User: The target is a YCII-related domain-containing protein: MSHFAVELVYGPDRARLEEVRPAHREYAKRLAEEGVLLAGGPWADDSGAMLVYSATDVDELRGVLDADPYTPAGVIEKVTIREWTPRTGQWL

The starting design is a 74-residue minibinder: SRPLSLSQMARLFWRAGKEAREEGADSPEVQAMIAELRESVRLSPKNRDLMEIWREAYKDDPAHRRVVELALER

This is the structural model for those sequences.
């Protein structure tokens, strides 16, 4: 299993984002329950989000991200994925 | 048999819709993917809940909407 840091940048359609957010949060809750999402949440200004995932590789992660309700809604302007090694932290 | 994991469900669902768009939902490959999704939904209430999330999220995507419809049948 590898770990990935993901940053999302939200697009300009704030109304659509708020409409879809409950479905996204339900999906995220399920990912967390399954150990796929280790932590996640929006930036303080709600311009995007930072999330940490556990997956076997980036292709598996892309599948998980592509199936996120935000994807068909078109509310994500940019996705950045970086493989990450958790080392130290109270949440680890 | 065992139900698919969440990651397996997500990957298979995304692929099934992509292939349905390109090949049509009636293609043997797409039908096999839908059958696998359907069996996993039957075996796991958690996987049925995932499919219900995708039913709403993909309601305006004809290919994925069709995959959802077929995966939730019986």
């Amino acid at each position: 299993m590898s770990h990935f840091a993901v940053e999302l940048v939200y697009g300009p359609d704030r109304a659509r984002l708020e409409e879809v957010r409950p479905a996204h949060r339900e999906y995220a809750k399920r990912l967390a329950e399954e150990g796929v999402l280790l932590a996640g949440g929006p930036w303080a200004d709600d311009s995007g989000a930072m999330l940490v995932y556990s997956a076997t590789d980036v292709d598996e992660l892309r599948g998980v991200l592509d199936a996120d309700p935000y994807t068909p809604a078109g509310v994500i302007e940019k996705v950045t994925i970086r493989e990450w090694t958790p080392r130290t932290g109270q949440w680890l | 048999s065992r139900p698919l994991s969440l990651s397996q469900m997500a990957r298979l669902f995304w692929r099934a819709g992509k292939e349905a768009r390109e090949e049509g939902a009636d293609s043997p490959e797409v039908q096999a993917m839908i059958a696998e999704l359907r069996e996993s939904v039957r075996l796991s209430p958690k996987n049925r809940d995932l499919m219900e999330i995708w039913r709403e999220a993909y309601k305006d995507d004809p290919a994925h909407r069709r995959v959802v419809e077929l995966a939730l049948e019986r």

How does it sit on the target?

Reply: The predictions give it no reliable placement. All structures and binding effects here come from computation, not measurement.

User: Does binding get worse or better with the binder edits Leu6→Ile and Ala57→Asn?

Reply: Worse, by prediction. Position 6 lies in helix 1 and position 57 in helix 3. Neither design has a dependable pose, so contacts cannot explain the drop. The start remains the incumbent, the best design so far.

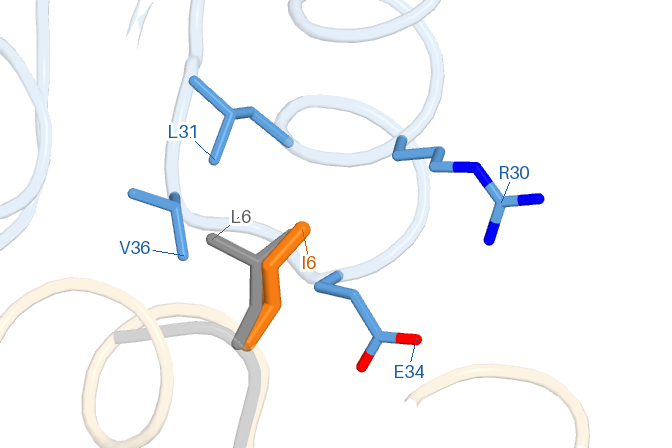
Leu6→Ile, with the old side chain gray, the new one orange, and target Arg30, Leu31, Glu34 and Val36 blue. Here and below, any dashes link polar atoms that lie close in one sampled model; some don't hold up in repeat predictions, and the text doesn't count them.

User: Does the variant with Ser7→Ala and Trp14→Tyr outperform the incumbent?

Reply: Yes, by a large predicted margin. A defined pose appears, with helix 1 setting Ala7 against target Glu60 and Tyr14 against target Asp66. Alanine favors helices, and tyrosine may fit where tryptophan is too bulky, but this step doesn't separate their effects. Both edits carry forward.

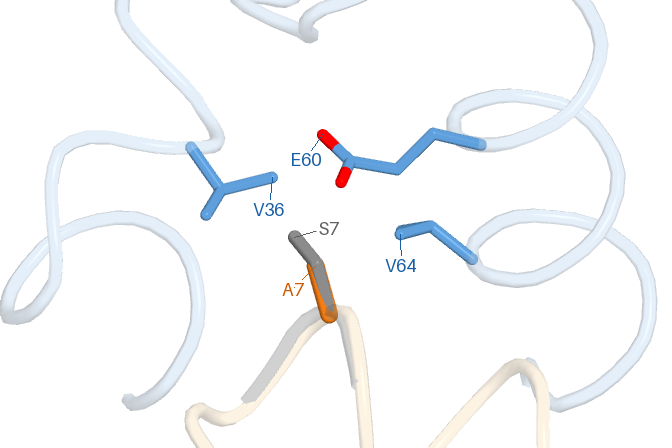
Ser7→Ala with target Val36, Glu60 and Val64.

User: With Ala57→His and Asp60→Phe, does it bind more tightly?

Reply: No, predicted binding is far weaker. The incumbent's Ala57 rests on target Pro69, while its Asp60, in a loop, has no lasting partner on the target. The variant loses its defined pose. Histidine may crowd the proline, though the new phenylalanine could also be responsible.

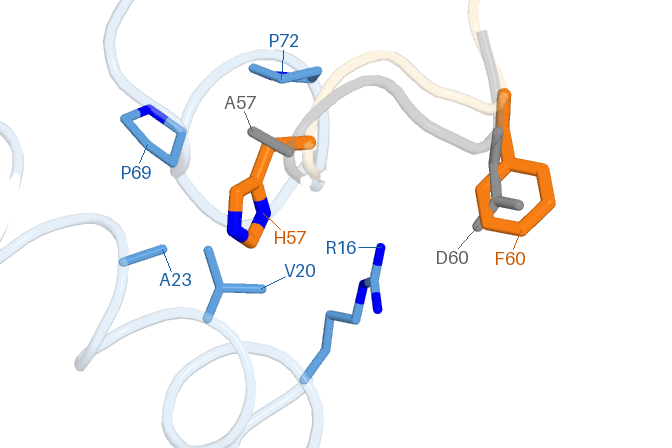
Ala57→His and Asp60→Phe with target Arg16, Val20, Ala23, Pro69 and Pro72.

User: Is it a worse binder after Leu6→Ile and Asp49→Glu?

Reply: No, it is predicted to bind better, and both edits stay. Ile6 meets target Arg30, Leu31 and Glu34, as leucine does. In helix 3, Glu49 gives up aspartate's packing and salt bridge with target Arg30, and binder Lys46 loses its bridge to Glu34. These contacts don't explain the gain. Isoleucine's shape or glutamate's greater liking for helices might contribute.

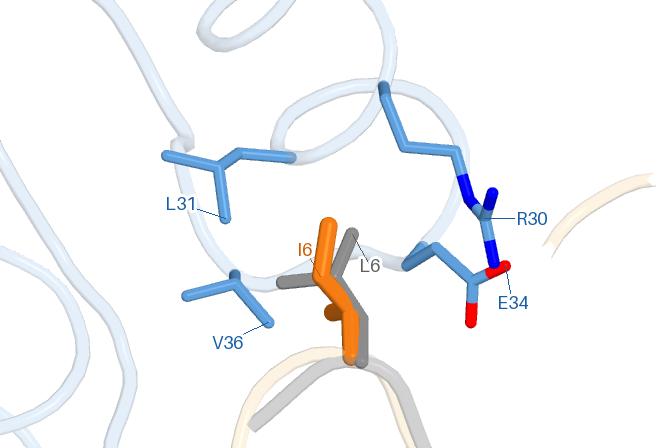
Leu6→Ile with target Arg30, Leu31, Glu34 and Val36.

User: Do Ala10→Leu and Lys46→Asp make binding worse or better?

Reply: Much worse, the predictions say, and the binder has no clear placement. In the incumbent, Ala10 of helix 1 grazes target Tyr27, Gly63, Val64 and Ala67, while Lys46 lies against target Arg30 and makes a backbone hydrogen bond to it. Leucine may overfill a small space, or the charge reversal may hurt.

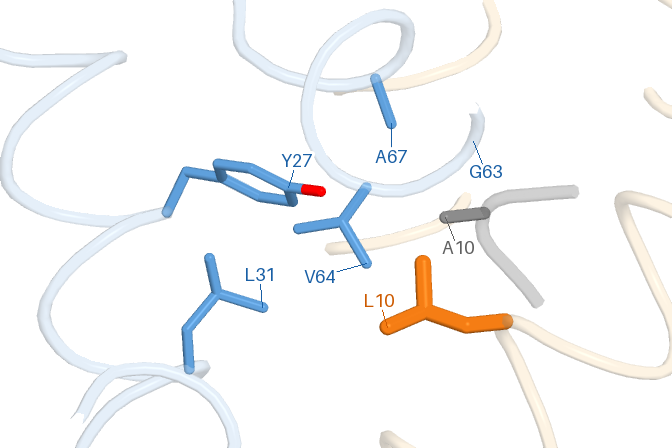
Ala10→Leu with target Tyr27, Leu31, Gly63, Val64 and Ala67.

User: Does Tyr58→Asp outperform the incumbent?

Reply: No, it is predicted to underperform badly. Tyr58, in helix 3, hydrogen-bonds to the backbone of target Asp66 and leans on target Pro72. Aspartate loses that bond and only brushes the proline. It is probably too short, and its charge may be unwelcome near the acidic Asp66.

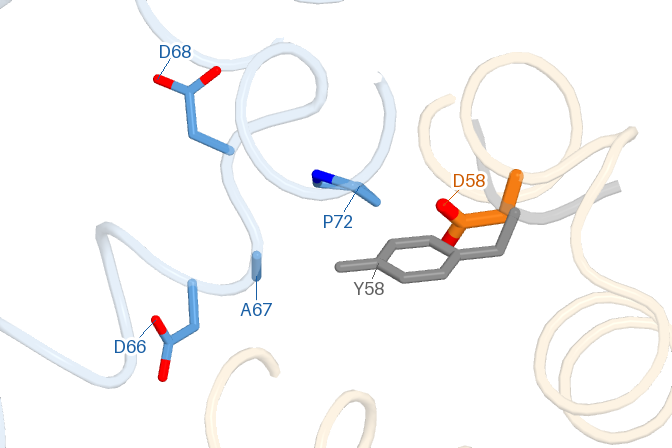
Tyr58→Asp with target Asp66, Ala67, Asp68 and Pro72.

User: Does the Ala57→Leu variant bind more tightly?

Reply: No, computed binding is much weaker. Alanine's methyl group sits against target Pro69, and with leucine no stable arrangement emerges. This lone edit suggests that helix 3 comes too close here to admit a large side chain, which also fits the histidine step.

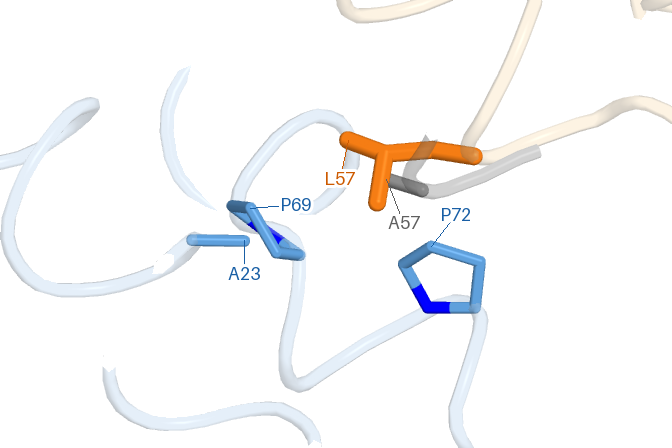
Ala57→Leu with target Ala23, Pro69 and Pro72.

User: Is the binder worse after Tyr14→Phe and Trp54→Ala?

Reply: Yes, far worse in the predictions, with no trustworthy pose. The incumbent's Tyr14 touches target Asp66. Its Trp54, in helix 3, covers target Tyr27 and Ala67 and hydrogen-bonds to the Ala67 backbone. Phenylalanine drops only a hydroxyl, whereas alanine removes a whole ring system and its hydrogen-bond donor. That makes position 54 the likelier cause, though it isn't isolated.

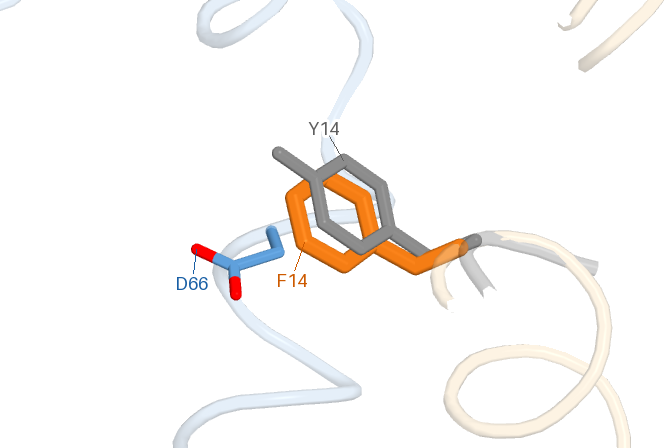
Tyr14→Phe with target Asp66.

User: Is binding worse or better with Trp54→Met and Ala57→Ile?

Reply: It is expected to be far worse, and the placement again becomes uncertain. Methionine is hydrophobic but cannot reproduce tryptophan's flat face or its hydrogen bond to target Ala67. Isoleucine adds bulk where alanine meets target Pro69. Given the leucine result, that alone might suffice, so methionine's share is unknown.

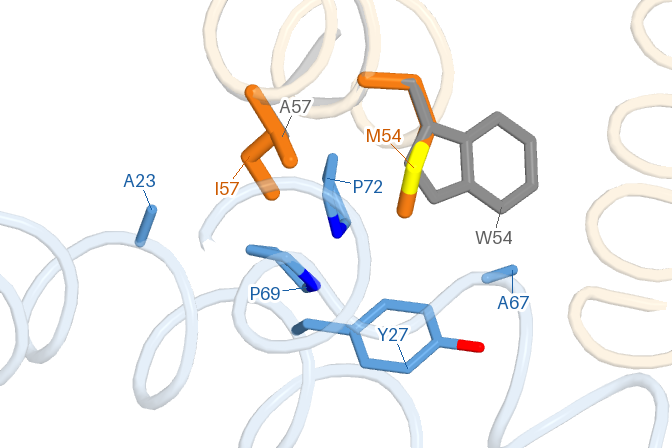
Trp54→Met and Ala57→Ile, laid onto the earlier design's pose, with target Ala23, Tyr27, Ala67, Pro69 and Pro72.

User: Do Ala7→Ser and Asn47→Asp together outperform the incumbent?

Reply: No, the two designs are predicted to perform alike, so the incumbent stays. Ser7 keeps alanine's contact with target Glu60. In helix 3, Asp47 loses asparagine's hydrogen bond to target Arg30, while Lys46 regains its salt bridge to target Glu34, perhaps compensating. The tolerance of serine hints that Tyr14 matters more in the earlier paired gain, without proving it.

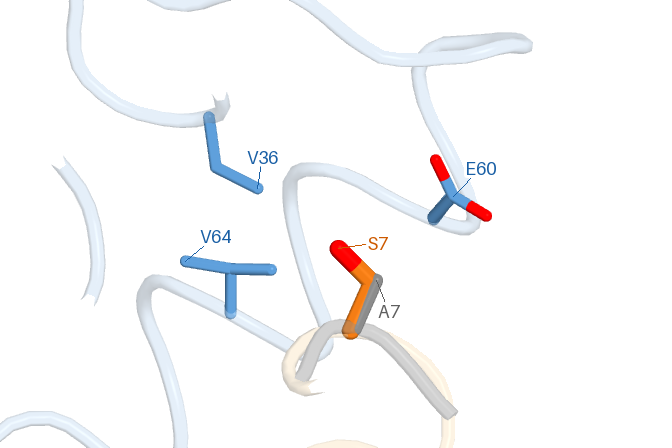
Ala7→Ser with target Val36, Glu60 and Val64.

User: Does Lys46→Asp alone give tighter binding?

Reply: No, modelled binding is essentially unchanged, and the edit is dropped. Aspartate loses lysine's packing against target Arg30 but retains the backbone hydrogen bond, which needs no particular side chain. This points to Ala10→Leu as the likely trouble when those two edits come together.

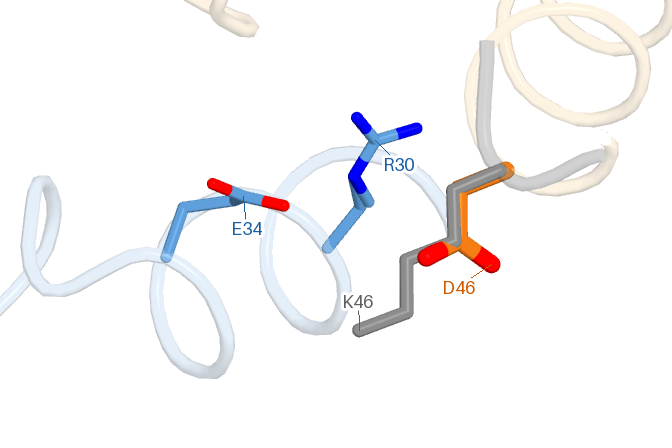
Lys46→Asp with target Arg30 and Glu34.

User: Is it a worse binder after Ile6→Phe?

Reply: Yes, it is predicted to bind worse. Phenylalanine meets the same target residues, Arg30, Leu31 and Glu34, and binder Lys46 even recovers its bridge to Glu34. The contacts leave the loss unexplained, though a rigid ring may fit this patch less well than a compact aliphatic group.

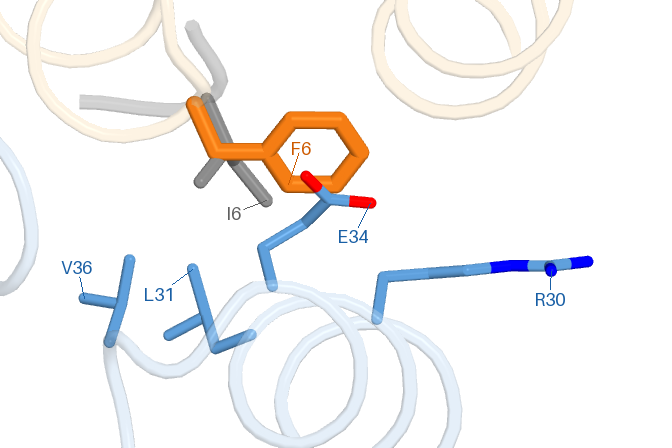
Ile6→Phe with target Arg30, Leu31, Glu34 and Val36.

User: Does binding get worse or better with Asn47→Tyr and Ile53→Tyr?

Reply: Far worse, as computed. In the incumbent's helix 3, Asn47 hydrogen-bonds to target Arg30 and Ile53 lies against target Glu26. With two tyrosines, the binder cannot be reliably placed. Either ring could crowd the target helix bearing those residues.

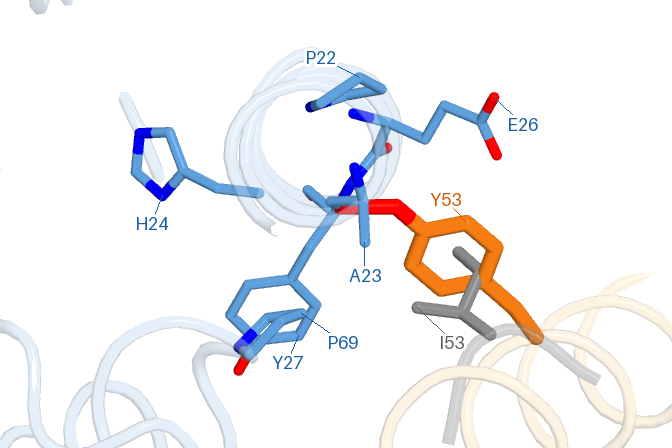
Ile53→Tyr with target Ala23, Glu26, Tyr27 and Pro69 among the residues drawn.

User: Does Ile53→Thr outperform the incumbent?

Reply: No, it underperforms in the predictions. Isoleucine's firm contact with target Glu26 gives way to glancing ones with target Ala23, Glu26 and Pro69. Threonine is similarly branched but smaller and more polar, so it probably buries less hydrophobic surface.

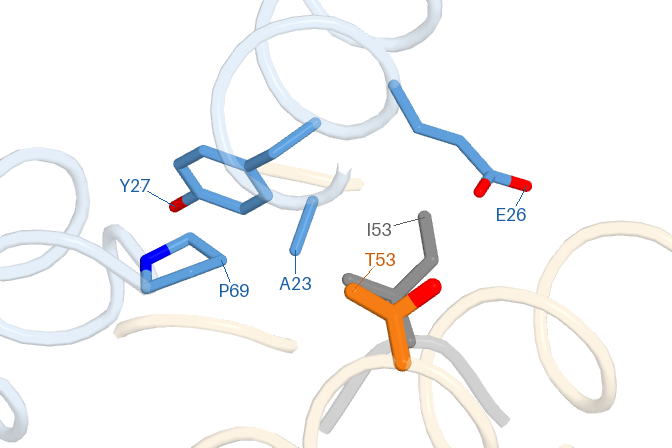
Ile53→Thr with target Ala23, Glu26, Tyr27 and Pro69.

User: Does the Ile6→Arg variant bind more tightly?

Reply: No, expected binding is far weaker, and the pose is no longer well defined. Isoleucine nestles against target Arg30, Leu31 and Glu34. Arginine could in principle pair with the glutamate, but it would also bring positive charge beside Arg30 and the nonpolar Leu31, which probably costs more.

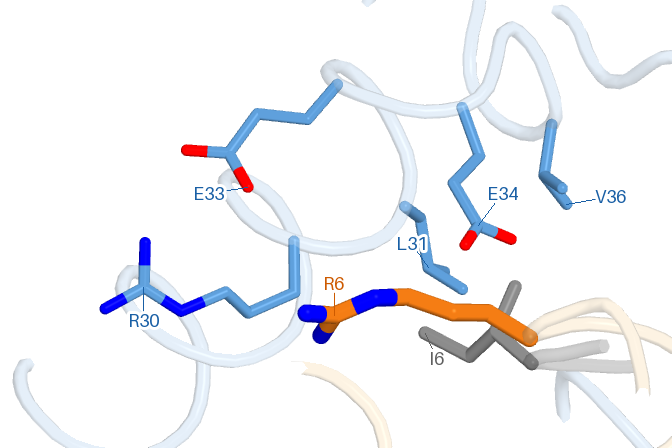
Ile6→Arg with target Arg30, Leu31, Glu33, Glu34 and Val36.

User: Is the binder worse after Tyr58→Trp?

Reply: No, it is predicted to bind far better and becomes the incumbent. The hydrogen bond moves from the backbone of target Asp66 to that of Ala67, and packing spreads from target Pro72 to include Ala67 and Thr71. The larger ring plausibly covers more surface while still supplying a donor. Binder Lys46 also regains its bridge to target Glu34, but that happens in other steps without improvement.

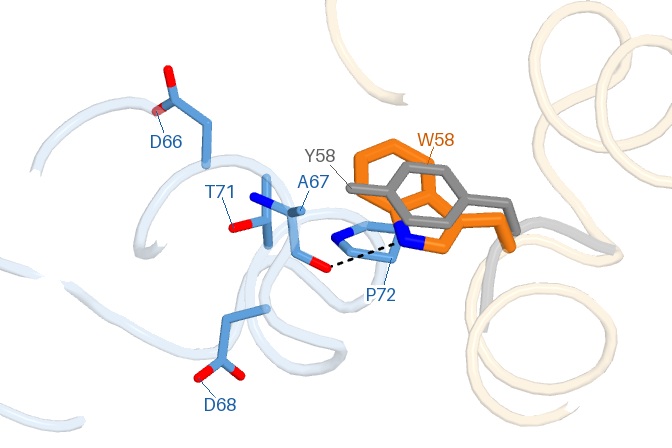
Tyr58→Trp with target Asp66, Ala67, Asp68, Thr71 and Pro72.

User: Which design is best overall?

Reply: The predictions favor this one: SRPLSIAQMARLFYRAGKEAREEGADSPEVQAMIAELRESVRLSPKNRELMEIWREAWKDDPAHRRVVELALER

It carries Leu6→Ile, Ser7→Ala, Trp14→Tyr, Asp49→Glu and Tyr58→Trp. Its interface is confidently modelled, and its predicted binding is far better than the start's.

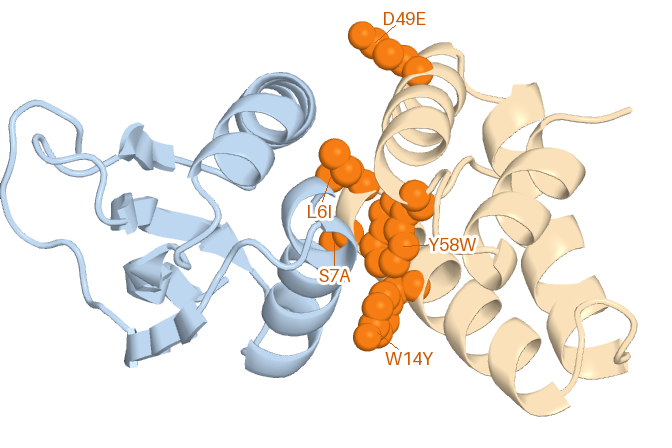
The final complex, with the target pale blue, the binder pale orange, and side chains that differ from the start as orange spheres.

User: What does this target want from a binder?

Reply: The predictions favor a closely fitted, largely hydrophobic face built from helices 1 and 3. On helix 3, that means tryptophans at 54 and 58, both hydrogen-bonding to the backbone of target Ala67, with the first reaching target Tyr27 and the second target Thr71 and Pro72. Ile53 supplies aliphatic bulk against target Glu26 and Tyr27, and Leu50, never varied, also meets that tyrosine. Position 57 does best as alanine against target Pro69.

On helix 1, they favor isoleucine at 6 beside target Leu31, a small residue at 7 by target Glu60, probably alanine at 10, and tyrosine at 14 by target Asp66, though tyrosine's own contribution is not isolated.

They disfavor phenylalanine or arginine at binder position 6, bulk at 57 and probably 10, threonine at 53, aspartate at 58, and paired tyrosines at 47 and 53. Salt bridges from binder positions 46 and 49 appear dispensable, so predicted binding seems to depend more on side-chain fit and hydrogen bonds to the target's backbone than on pairing charges.